# Reading an antibody interface on a DsrE family protein

The target is a DsrE family protein, or possibly one domain of it, from Candidatus Lambdaproteobacteria. The site spans several helices and neighbouring loops, mixing charged side chains with nonpolar patches.

Target sequence: MKLGILVVNGDQKNHLEGLARAALERGWSVKVFLNDDGVRLLEDPLLPELAQAGAGISFCETSARSLKIALEKVPRSLKRGTQLQHAMLHQFSDQIVVL

Starting antibody Fv: VH: EVQLLESGGGLVQPGGSLRLSCAASGFDFKDHSMSWVRQAPGKGLEWVSAILGRLGLAYYADSVKGRFTISRDNSKNTLYLQMNSLRAEDTAVYYCVKDLLGIGFYYDKESPSWGRGTTVTVSS VL: QSVLTQPPSVSEAPGQRVTIACSGSSSNFEDLDISWYQQLPGKAPTLLIYYDDERPSGVSDRFSGSKSGTSASLAISGLQSEDEADYYCAASSGSKPSVVFGGGTKVTVL

Predicted starting complex, target first:
């Protein structure tokens, strides 16, 4: 199964962790896109760890700049994205959850 | 300063068991993935197993799957490798390695740190 | 299942440049992150290069990495006797959390 997780609220860390962990434990393909307030999670060690677990992690570069995230400090495994990566999440996924 | 100190190696018969430990200090242990890498005498490096810090998910090379169990105790800053059903080909130096899966995990350019290794010899 | 192939040995005179190739299977090599390790005799490995071409703090700029197609390369310029060691490439899978090491290359300084 291919699960897409769109994170728009940076306060949803625990839901992201639980959902992504359960999906990864089942061998599902997981992609996460961080947008709007969700990009606040770029500074949280959960995201690089999800990438290490095999999740595809990307984020809206414009949202990150608006929140003054130091992009040079974001791990390379977390990919910069645009509207294209957001649209590709829908094309990739069998199911999408918005957080 | 990051320090990794492996222990628990030794001589064991085929079919036997050993438990390796790695005491870690100098970093926030729970935020980092940890791995075991082994090197047989005169041979190259072989990744054995890894465990994630917060998610706690464990991963194994096919050569050890079902026989070895990696675990961690974040309250004691300690990594473990339980090795069961040991075979002669498991003879190696076993290294504890910080962040092997997550090179560049934090921008601060921390490199993977390797312990000095502990020797496991499986022999009749 | 992935195999990383390195030449077993390379040799060059002091002051010269050597390169070490690391070749992988073609299907997803571009998506892998390549690292390089130096292992001095009797010592644990140390990281020289990560993310294909980045150097950790404290690693000499005589070491450089590159990746193109199905191959990665480590270059050592200004070869010195203390560079005599085994060198390993390693690849991290983006779709499965594992590490694959190359077979290693012994560098000899003539």
């Amino acid at each position: 199964m291919k699960l897409g997780i769109l994170v728009v609220n940076g306060d949803q860390k625990n839901h992201l962790e639980g959902l992504a962990r359960a999906a990864l434990e089942r061998g599902w393909s997981v992609k996460v896109f961080l947008n709007d307030d969700g990009v606040r999670l770029l500074e949280d060690p959960l995201l690089p760890e999800l990438a290490q677990a095999g999740a595809g992690i990307s984020f809206c570069e414009t949202s990150a700049r608006s929140l003054k995230i130091a992009l040079e400090k974001v791990p390379r495994s977390l990919k910069r994205g645009t509207q294209l990566q957001h649209a590709m999440l829908h094309q990739f996924s069998d199911q999408i959850v918005v957080l | 300063e990051v320090q990794l100190l492996e222990s628990g190696g030794g001589l064991v018969q085929p079919g036997g068991s050993l438990r390796l430990s790695c005491a870690a200090s100098g970093f926030d242990f729970k935020d980092h993935s940890m791995s075991w890498v082994r090197q047989a005498p005169g041979k190259g490096l072989e990744w054995v197993s890894a465990i994630l810090g917060r998610l706690g998910l464990a991963y194994y090379a096919d050569s050890v799957k079902g026989r070895f169990t990696i675990s961690r105790d974040n309250s004691k800053n300690t990594l473990y490798l339980q090795m069961n059903s040991l075979r002669a080909e498991d003879t190696a130096v076993y290294y504890c390695v910080k962040d092997l899966l997550g090179i560049g995990f934090y921008y601060d350019k921390e490199s993977p740190s390797w312990g000095r290794g502990t020797t496991v010899t499986v022999s009749s | 299942q992935s195999v990383l192939t390195q030449p077993p040995s390379v040799s060059e005179a002091p002051g010269q440049r050597v390169t070490i190739a690391c070749s992988g299977s073609s299907s997803n090599f571009e998506d892998l992150d390549i690292s390089w390790y130096q292992q001095l005799p009797g010592k644990a490995p140390t990281l020289l290069i990560y993310y294909d071409d980045e150097r950790p703090s404290g690693v000499s700029d005589r070491f450089s990495g590159s990746k193109s197609g199905t191959s990665a390369s480590l270059a050592i310029s200004g070869l010195q006797s203390e560079d005599e060691a085994d060198y390993y490439c390693a690849a991290s899978s983006g779709s499965k959390p594992s590490v694959v090491f190359g077979g290693g290359t012994k560098v000899t300084v003539l």

All structures and outcomes here are computer predictions and may not reflect real binding. Numbering is sequential along each chain. Antibody positions carry VH or VL, and unlabelled residues are the target's. Each candidate is compared with the parent sequence, the best design so far.

## VH F105R

VH F105, in CDR-H3, rests against P45 and P48. Does arginine improve binding, or is it a liability?

Prediction: It improves binding, and the swap is kept. Arginine retains P45, while VH G102 gains a backbone hydrogen bond to Q52. Positive charge may suit the acidic surroundings, although the arginine forms no salt bridge.

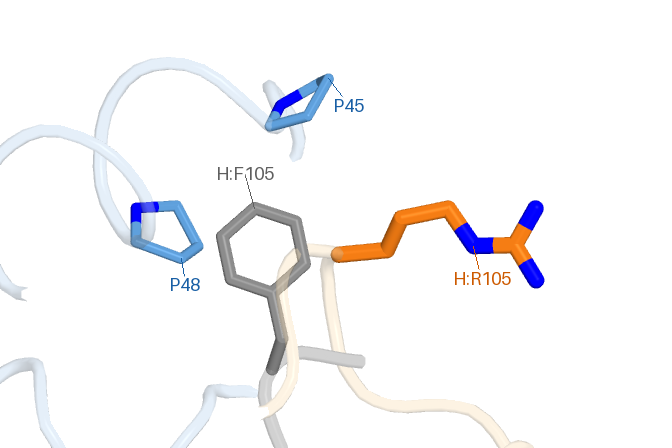
VH F105R near P45 and P48, with the old side chain gray, the new one orange and target residues blue. Each close-up shows one of several predicted models, with close polar atoms joined by dashes; the text goes by what most predictions agree on, which may be fewer bonds.

## VH S33D and VH Y107F

VH S33 hydrogen-bonds to Q52, and VH Y107 touches K73. Is binding worse or better with aspartate and phenylalanine, respectively?

Prediction: Much worse. Neither replacement holds a steady contact, and the antibody shifts. Either swap could be responsible.

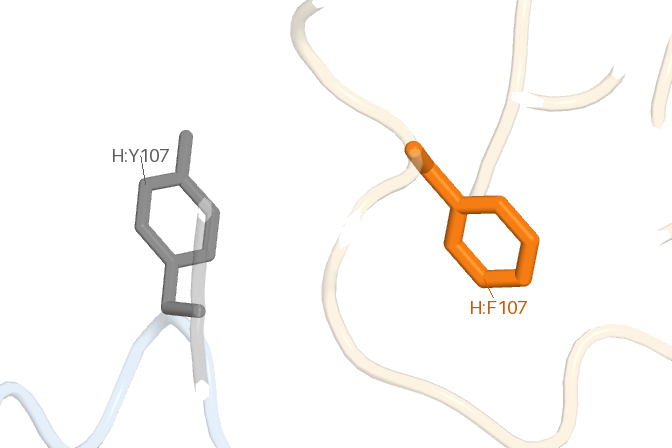
VH Y107F, with the old binder overlaid on the new pose.

## VH L55D

VH L55, in CDR-H2, nestles among R21, L46, E49 and L50. Does aspartate bring stronger binding?

Prediction: No, binding weakens sharply. The position loses contact and the antibody docks differently. Aspartate probably fits poorly beside leucines and the negative E49.

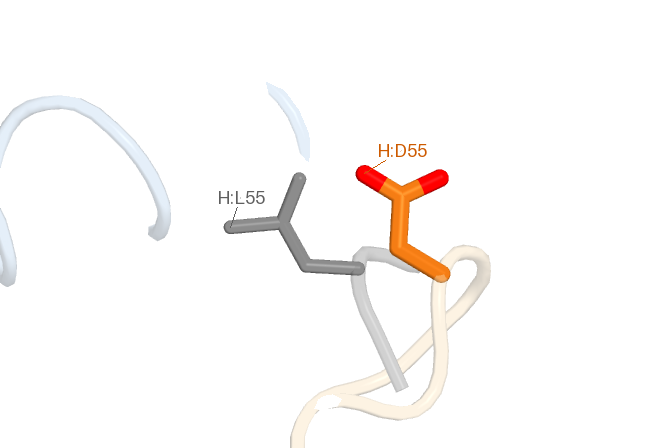
VH L55D, with the old binder overlaid on the new pose.

## VL K96S

VL K96, in CDR-L3, has no steady contact. Does serine help or hinder?

Prediction: It helps, and is carried forward. Serine only grazes A51 and Q52, but the pose shifts and VH R54 gains a salt bridge to E17. The benefit may be indirect.

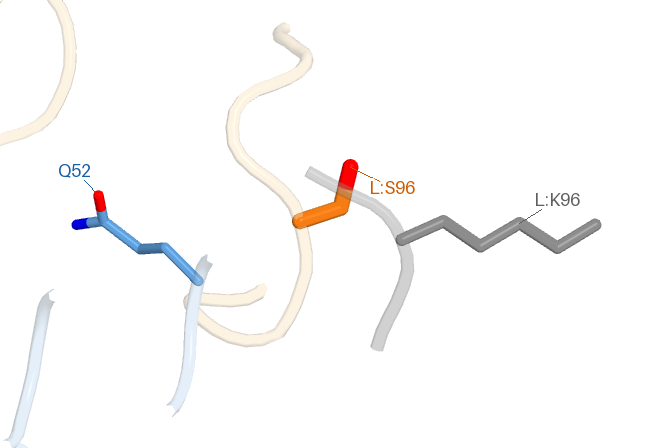
VL K96S near Q52, with the old binder overlaid on the new pose.

## VH D31G and VH L57F

VH D31 makes no steady contact, while VH L57 touches E25. Is binding worse or better with glycine and phenylalanine, respectively?

Prediction: Better, and both swaps stay. Glycine makes no contact, but the ring spreads across R21, L24, E25 and A53. VH R54 trades its E17 salt bridge for one with E49. Broader packing is a plausible cause, though neither swap is tested alone.

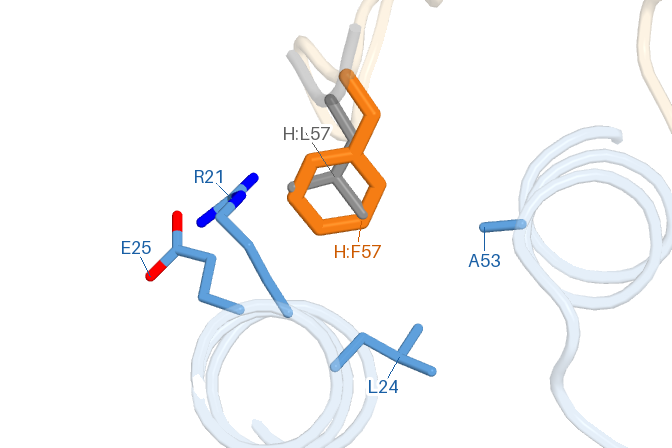
VH L57F beside R21, L24, E25 and A53.

## VH Y106W and VL D31E

VH Y106 lies against E43, A70, K73 and V74 and hydrogen-bonds to the A70 backbone. VL D31 brushes R76. Do tryptophan and glutamate strengthen binding?

Prediction: No, binding roughly matches the parent sequence, which stays. Tryptophan exchanges A70 for L42 and I69, perhaps an even trade. Glutamate still only brushes R76.

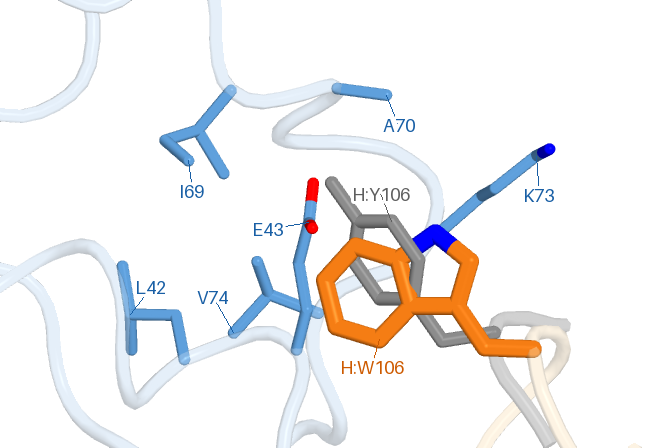
VH Y106W among L42, E43, I69, A70, K73 and V74.

## VH Y107M

VH Y107 now hydrogen-bonds to the L42 backbone and touches E43, D44, P45, P48 and P75. Is methionine an asset or a liability?

Prediction: Neither, so it is not adopted. Methionine makes no steady contact, while VL Y51 settles against R76. The tyrosine may contribute less than its contacts suggest.

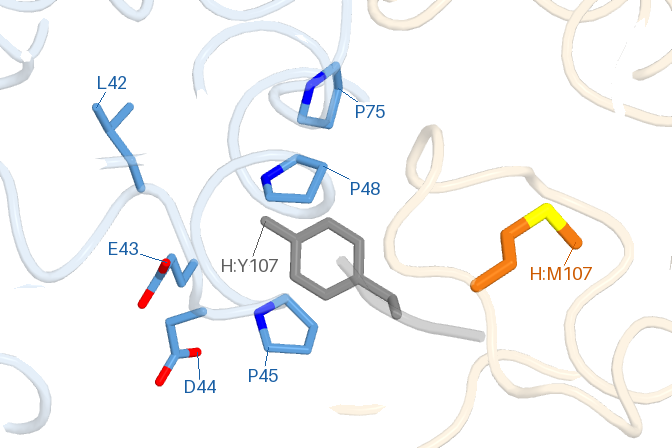
VH Y107M with L42, E43, D44, P45, P48 and P75.

## VL D33N

VL D33, in CDR-L1, forms a salt bridge with R76. Is binding worse or better with asparagine?

Prediction: About the same, and aspartate stays. Asparagine hydrogen-bonds to R76, so a neutral polar partner seems sufficient here.

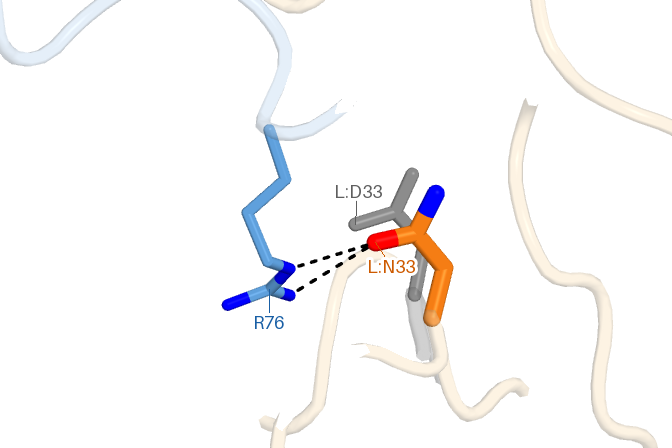
VL D33N beside R76.

## VL G94A

VL G94, in CDR-L3, shares a backbone-to-backbone hydrogen bond with Q52. Does alanine tighten binding?

Prediction: No, it weakens. That bond survives, but VH L52 loses A53 and VL L32 loses its backbone bond to R76. Even a methyl group may disturb the loop's fit.

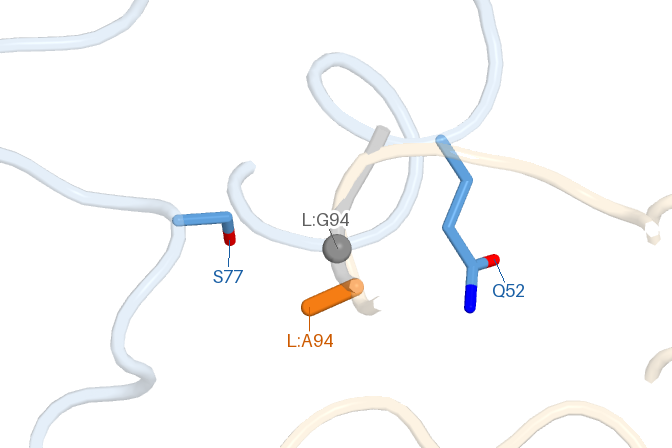
VL G94A near Q52 and S77.

## VH L52R and VL D33Q

VH L52 sits against E49 and A53, and VL D33 pairs with R76. Do arginine and glutamine, respectively, improve binding or harm it?

Prediction: They harm it greatly, leaving no reliable docking arrangement. Since VL position 33 tolerates asparagine, the long, charged arginine is the likelier cause, but it is not isolated.

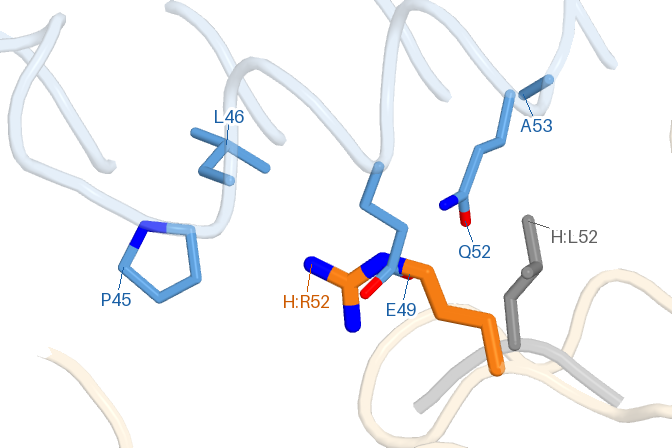
VH L52R overlaid on the parent's pose, with P45, L46, E49, Q52 and A53.

## VH L55Y

VH L55 touches R21, E49 and L50, and its backbone bonds to E49. Is binding worse or better with tyrosine?

Prediction: Much worse. The ring keeps those neighbours and adds A53, but the backbone bond goes and VH R54 loses P45 and L46. Together with the aspartate result, this suggests a need for leucine's size and nonpolar character.

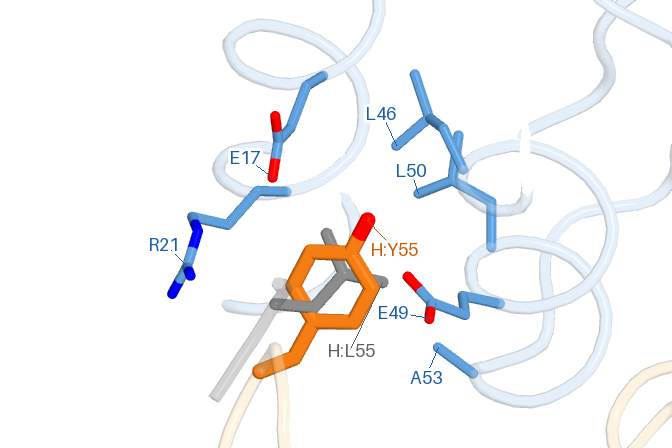
VH L55Y among E17, R21, L46, E49, L50 and A53.

## VH R54G

VH R54 lies along P45, L46 and E49, salt-bridges to E49, and bonds through its backbone to R21 and E49. Does glycine give stronger binding?

Prediction: No, weaker. Only the backbone bonds remain, suggesting that the side chain adds useful contact or steadies the loop.

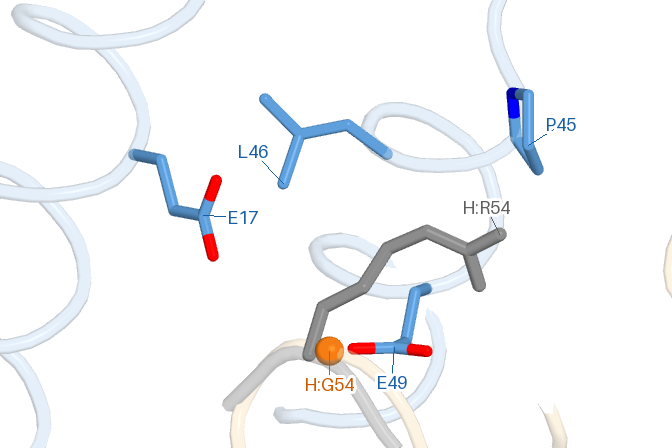
VH R54G with E17, P45, L46 and E49.

## VH L52W and VH Y106G

VH L52 meets E49 and A53, while VH Y106 covers E43, A70, K73 and V74. Are tryptophan and glycine, respectively, a gain or a liability?

Prediction: A severe liability, with no dependable pose. Crowding in CDR-H2, lost aromatic packing in CDR-H3, or both could explain it.

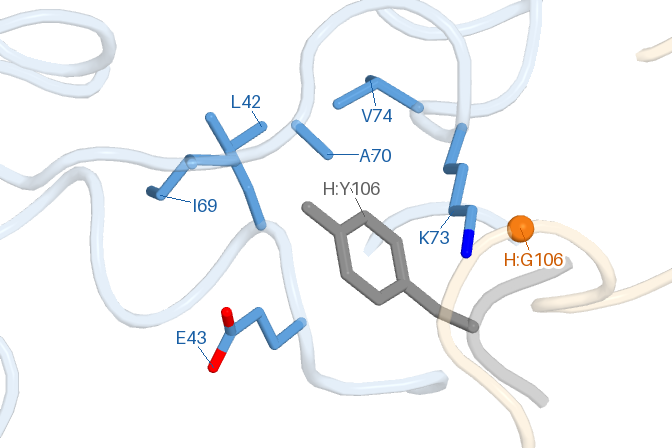
VH Y106G with L42, E43, I69, A70, K73 and V74.

## VH L52G and VH G53K

Next to VH L52 and its contacts with E49 and A53, VH G53 skims E49. Is binding worse or better with glycine at 52 and lysine at 53?

Prediction: Far worse. Glycine makes no steady contact, and lysine touches E49 without a salt bridge. VH R54 loses P45, L46 and its backbone bond to E49, suggesting that the pair unsettles the loop.

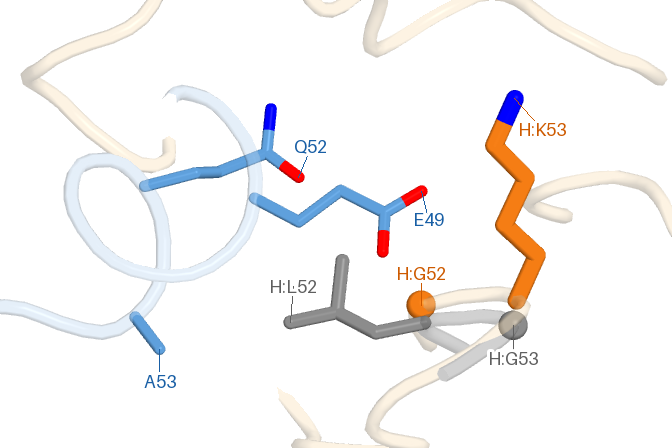
VH L52G and VH G53K near E49, Q52 and A53.

## VL G94N

VL G94 meets Q52 backbone to backbone. Does asparagine bring stronger binding?

Prediction: No, binding weakens. Asparagine touches S77 and loses the Q52 bond. As with alanine, the loop seems to prefer glycine's small size or flexibility.

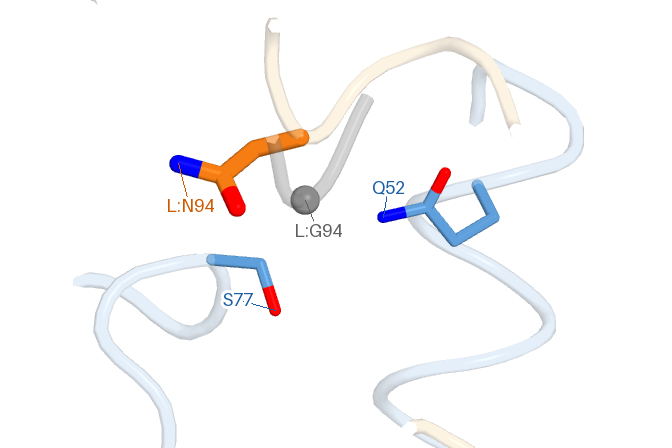
VL G94N near Q52 and S77.

## VH L52I

VH L52 leans on E49 and A53. Does its isomer isoleucine help or hinder?

Prediction: It hinders. Isoleucine keeps both contacts and adds Q52, but VH R54 loses its packing against P45, L46 and E49. Branching nearer the backbone may nudge the loop out of place.

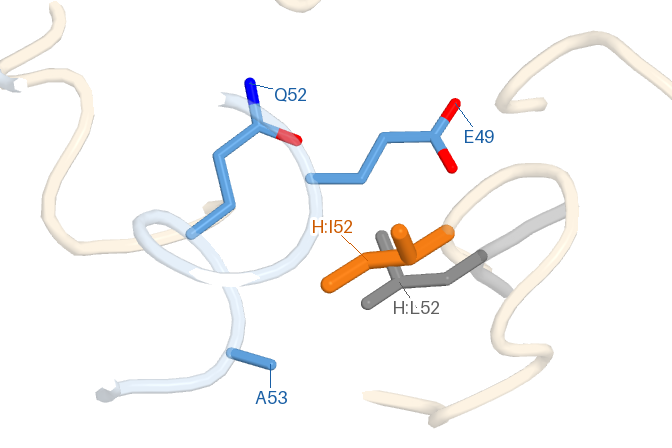
VH L52I beside E49, Q52 and A53.

## VH Y106W

VH Y106 contacts E43, K73 and V74, and both touches and hydrogen-bonds to A70. Is binding worse or better with tryptophan alone?

Prediction: Essentially unchanged, so tyrosine stays. Tryptophan gains I69 while losing V74 and the hydrogen bond. This patch seems to accept either ring.

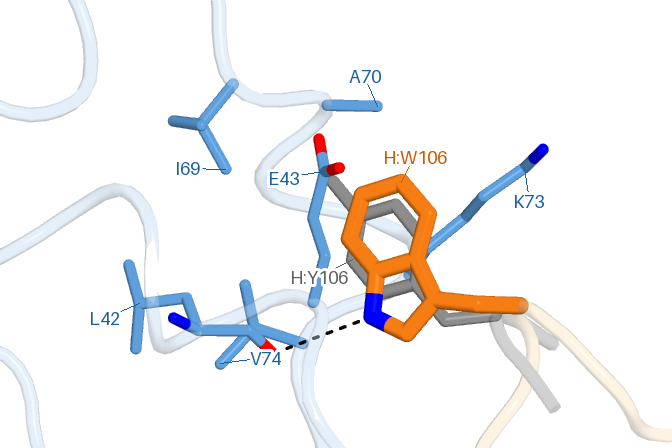
VH Y106W among L42, E43, I69, A70, K73 and V74.

## VH R54T and VH Y106F

VH R54 salt-bridges to E49, and VH Y106 hydrogen-bonds to the A70 backbone. Do threonine and phenylalanine, respectively, strengthen binding?

Prediction: No, binding is about level with the parent sequence, which stays. Threonine keeps the backbone bonds, touches E17 and L46, and hydrogen-bonds to E49. Phenylalanine retains E43, K73 and V74. Neither the charge nor the tyrosine hydroxyl appears essential, though the swaps could offset each other.

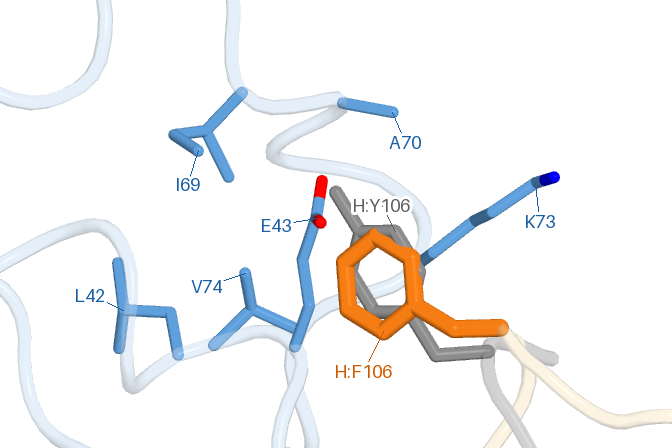
VH Y106F with L42, E43, I69, A70, K73 and V74.

## What this target wants from a binder

The best design carries VH D31G, VH L57F, VH F105R and VL K96S. It is predicted to bind far better than the start, with a confidently modelled interface.

Final sequence: VH: EVQLLESGGGLVQPGGSLRLSCAASGFDFKGHSMSWVRQAPGKGLEWVSAILGRLGFAYYADSVKGRFTISRDNSKNTLYLQMNSLRAEDTAVYYCVKDLLGIGRYYDKESPSWGRGTTVTVSS VL: QSVLTQPPSVSEAPGQRVTIACSGSSSNFEDLDISWYQQLPGKAPTLLIYYDDERPSGVSDRFSGSKSGTSASLAISGLQSEDEADYYCAASSGSSPSVVFGGGTKVTVL

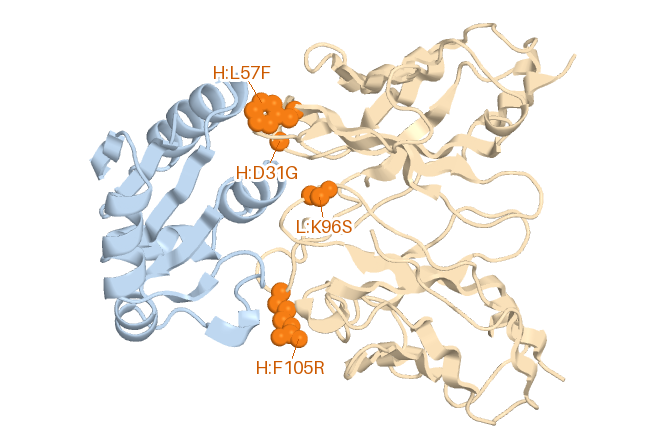
The final complex, with the target pale blue, the binder pale orange and changed side chains as orange spheres.

The predictions favor a closely fitted CDR-H2 around E49. That means leucines at VH 52 and 55, and a VH 54 side chain that can bond to E49, as arginine and threonine do. Phenylalanine at VH 57 covers R21, L24, E25 and A53, though its benefit is seen only together with VH D31G.

In CDR-H3, they favor arginine over phenylalanine at VH 105 and an aromatic ring at VH 106, against E43 and K73. VH 107 also accepts methionine. On the light chain, they favor glycine at VL 94 beside Q52 and serine over lysine at VL 96. R76 pairs with VL D52 and VL D33, where asparagine serves about as well.

The changes to avoid, by these predictions, are reshaping VH 52, placing an acid or a bulky ring at VH 55, removing the VH 54 side chain and adding one at VL 94.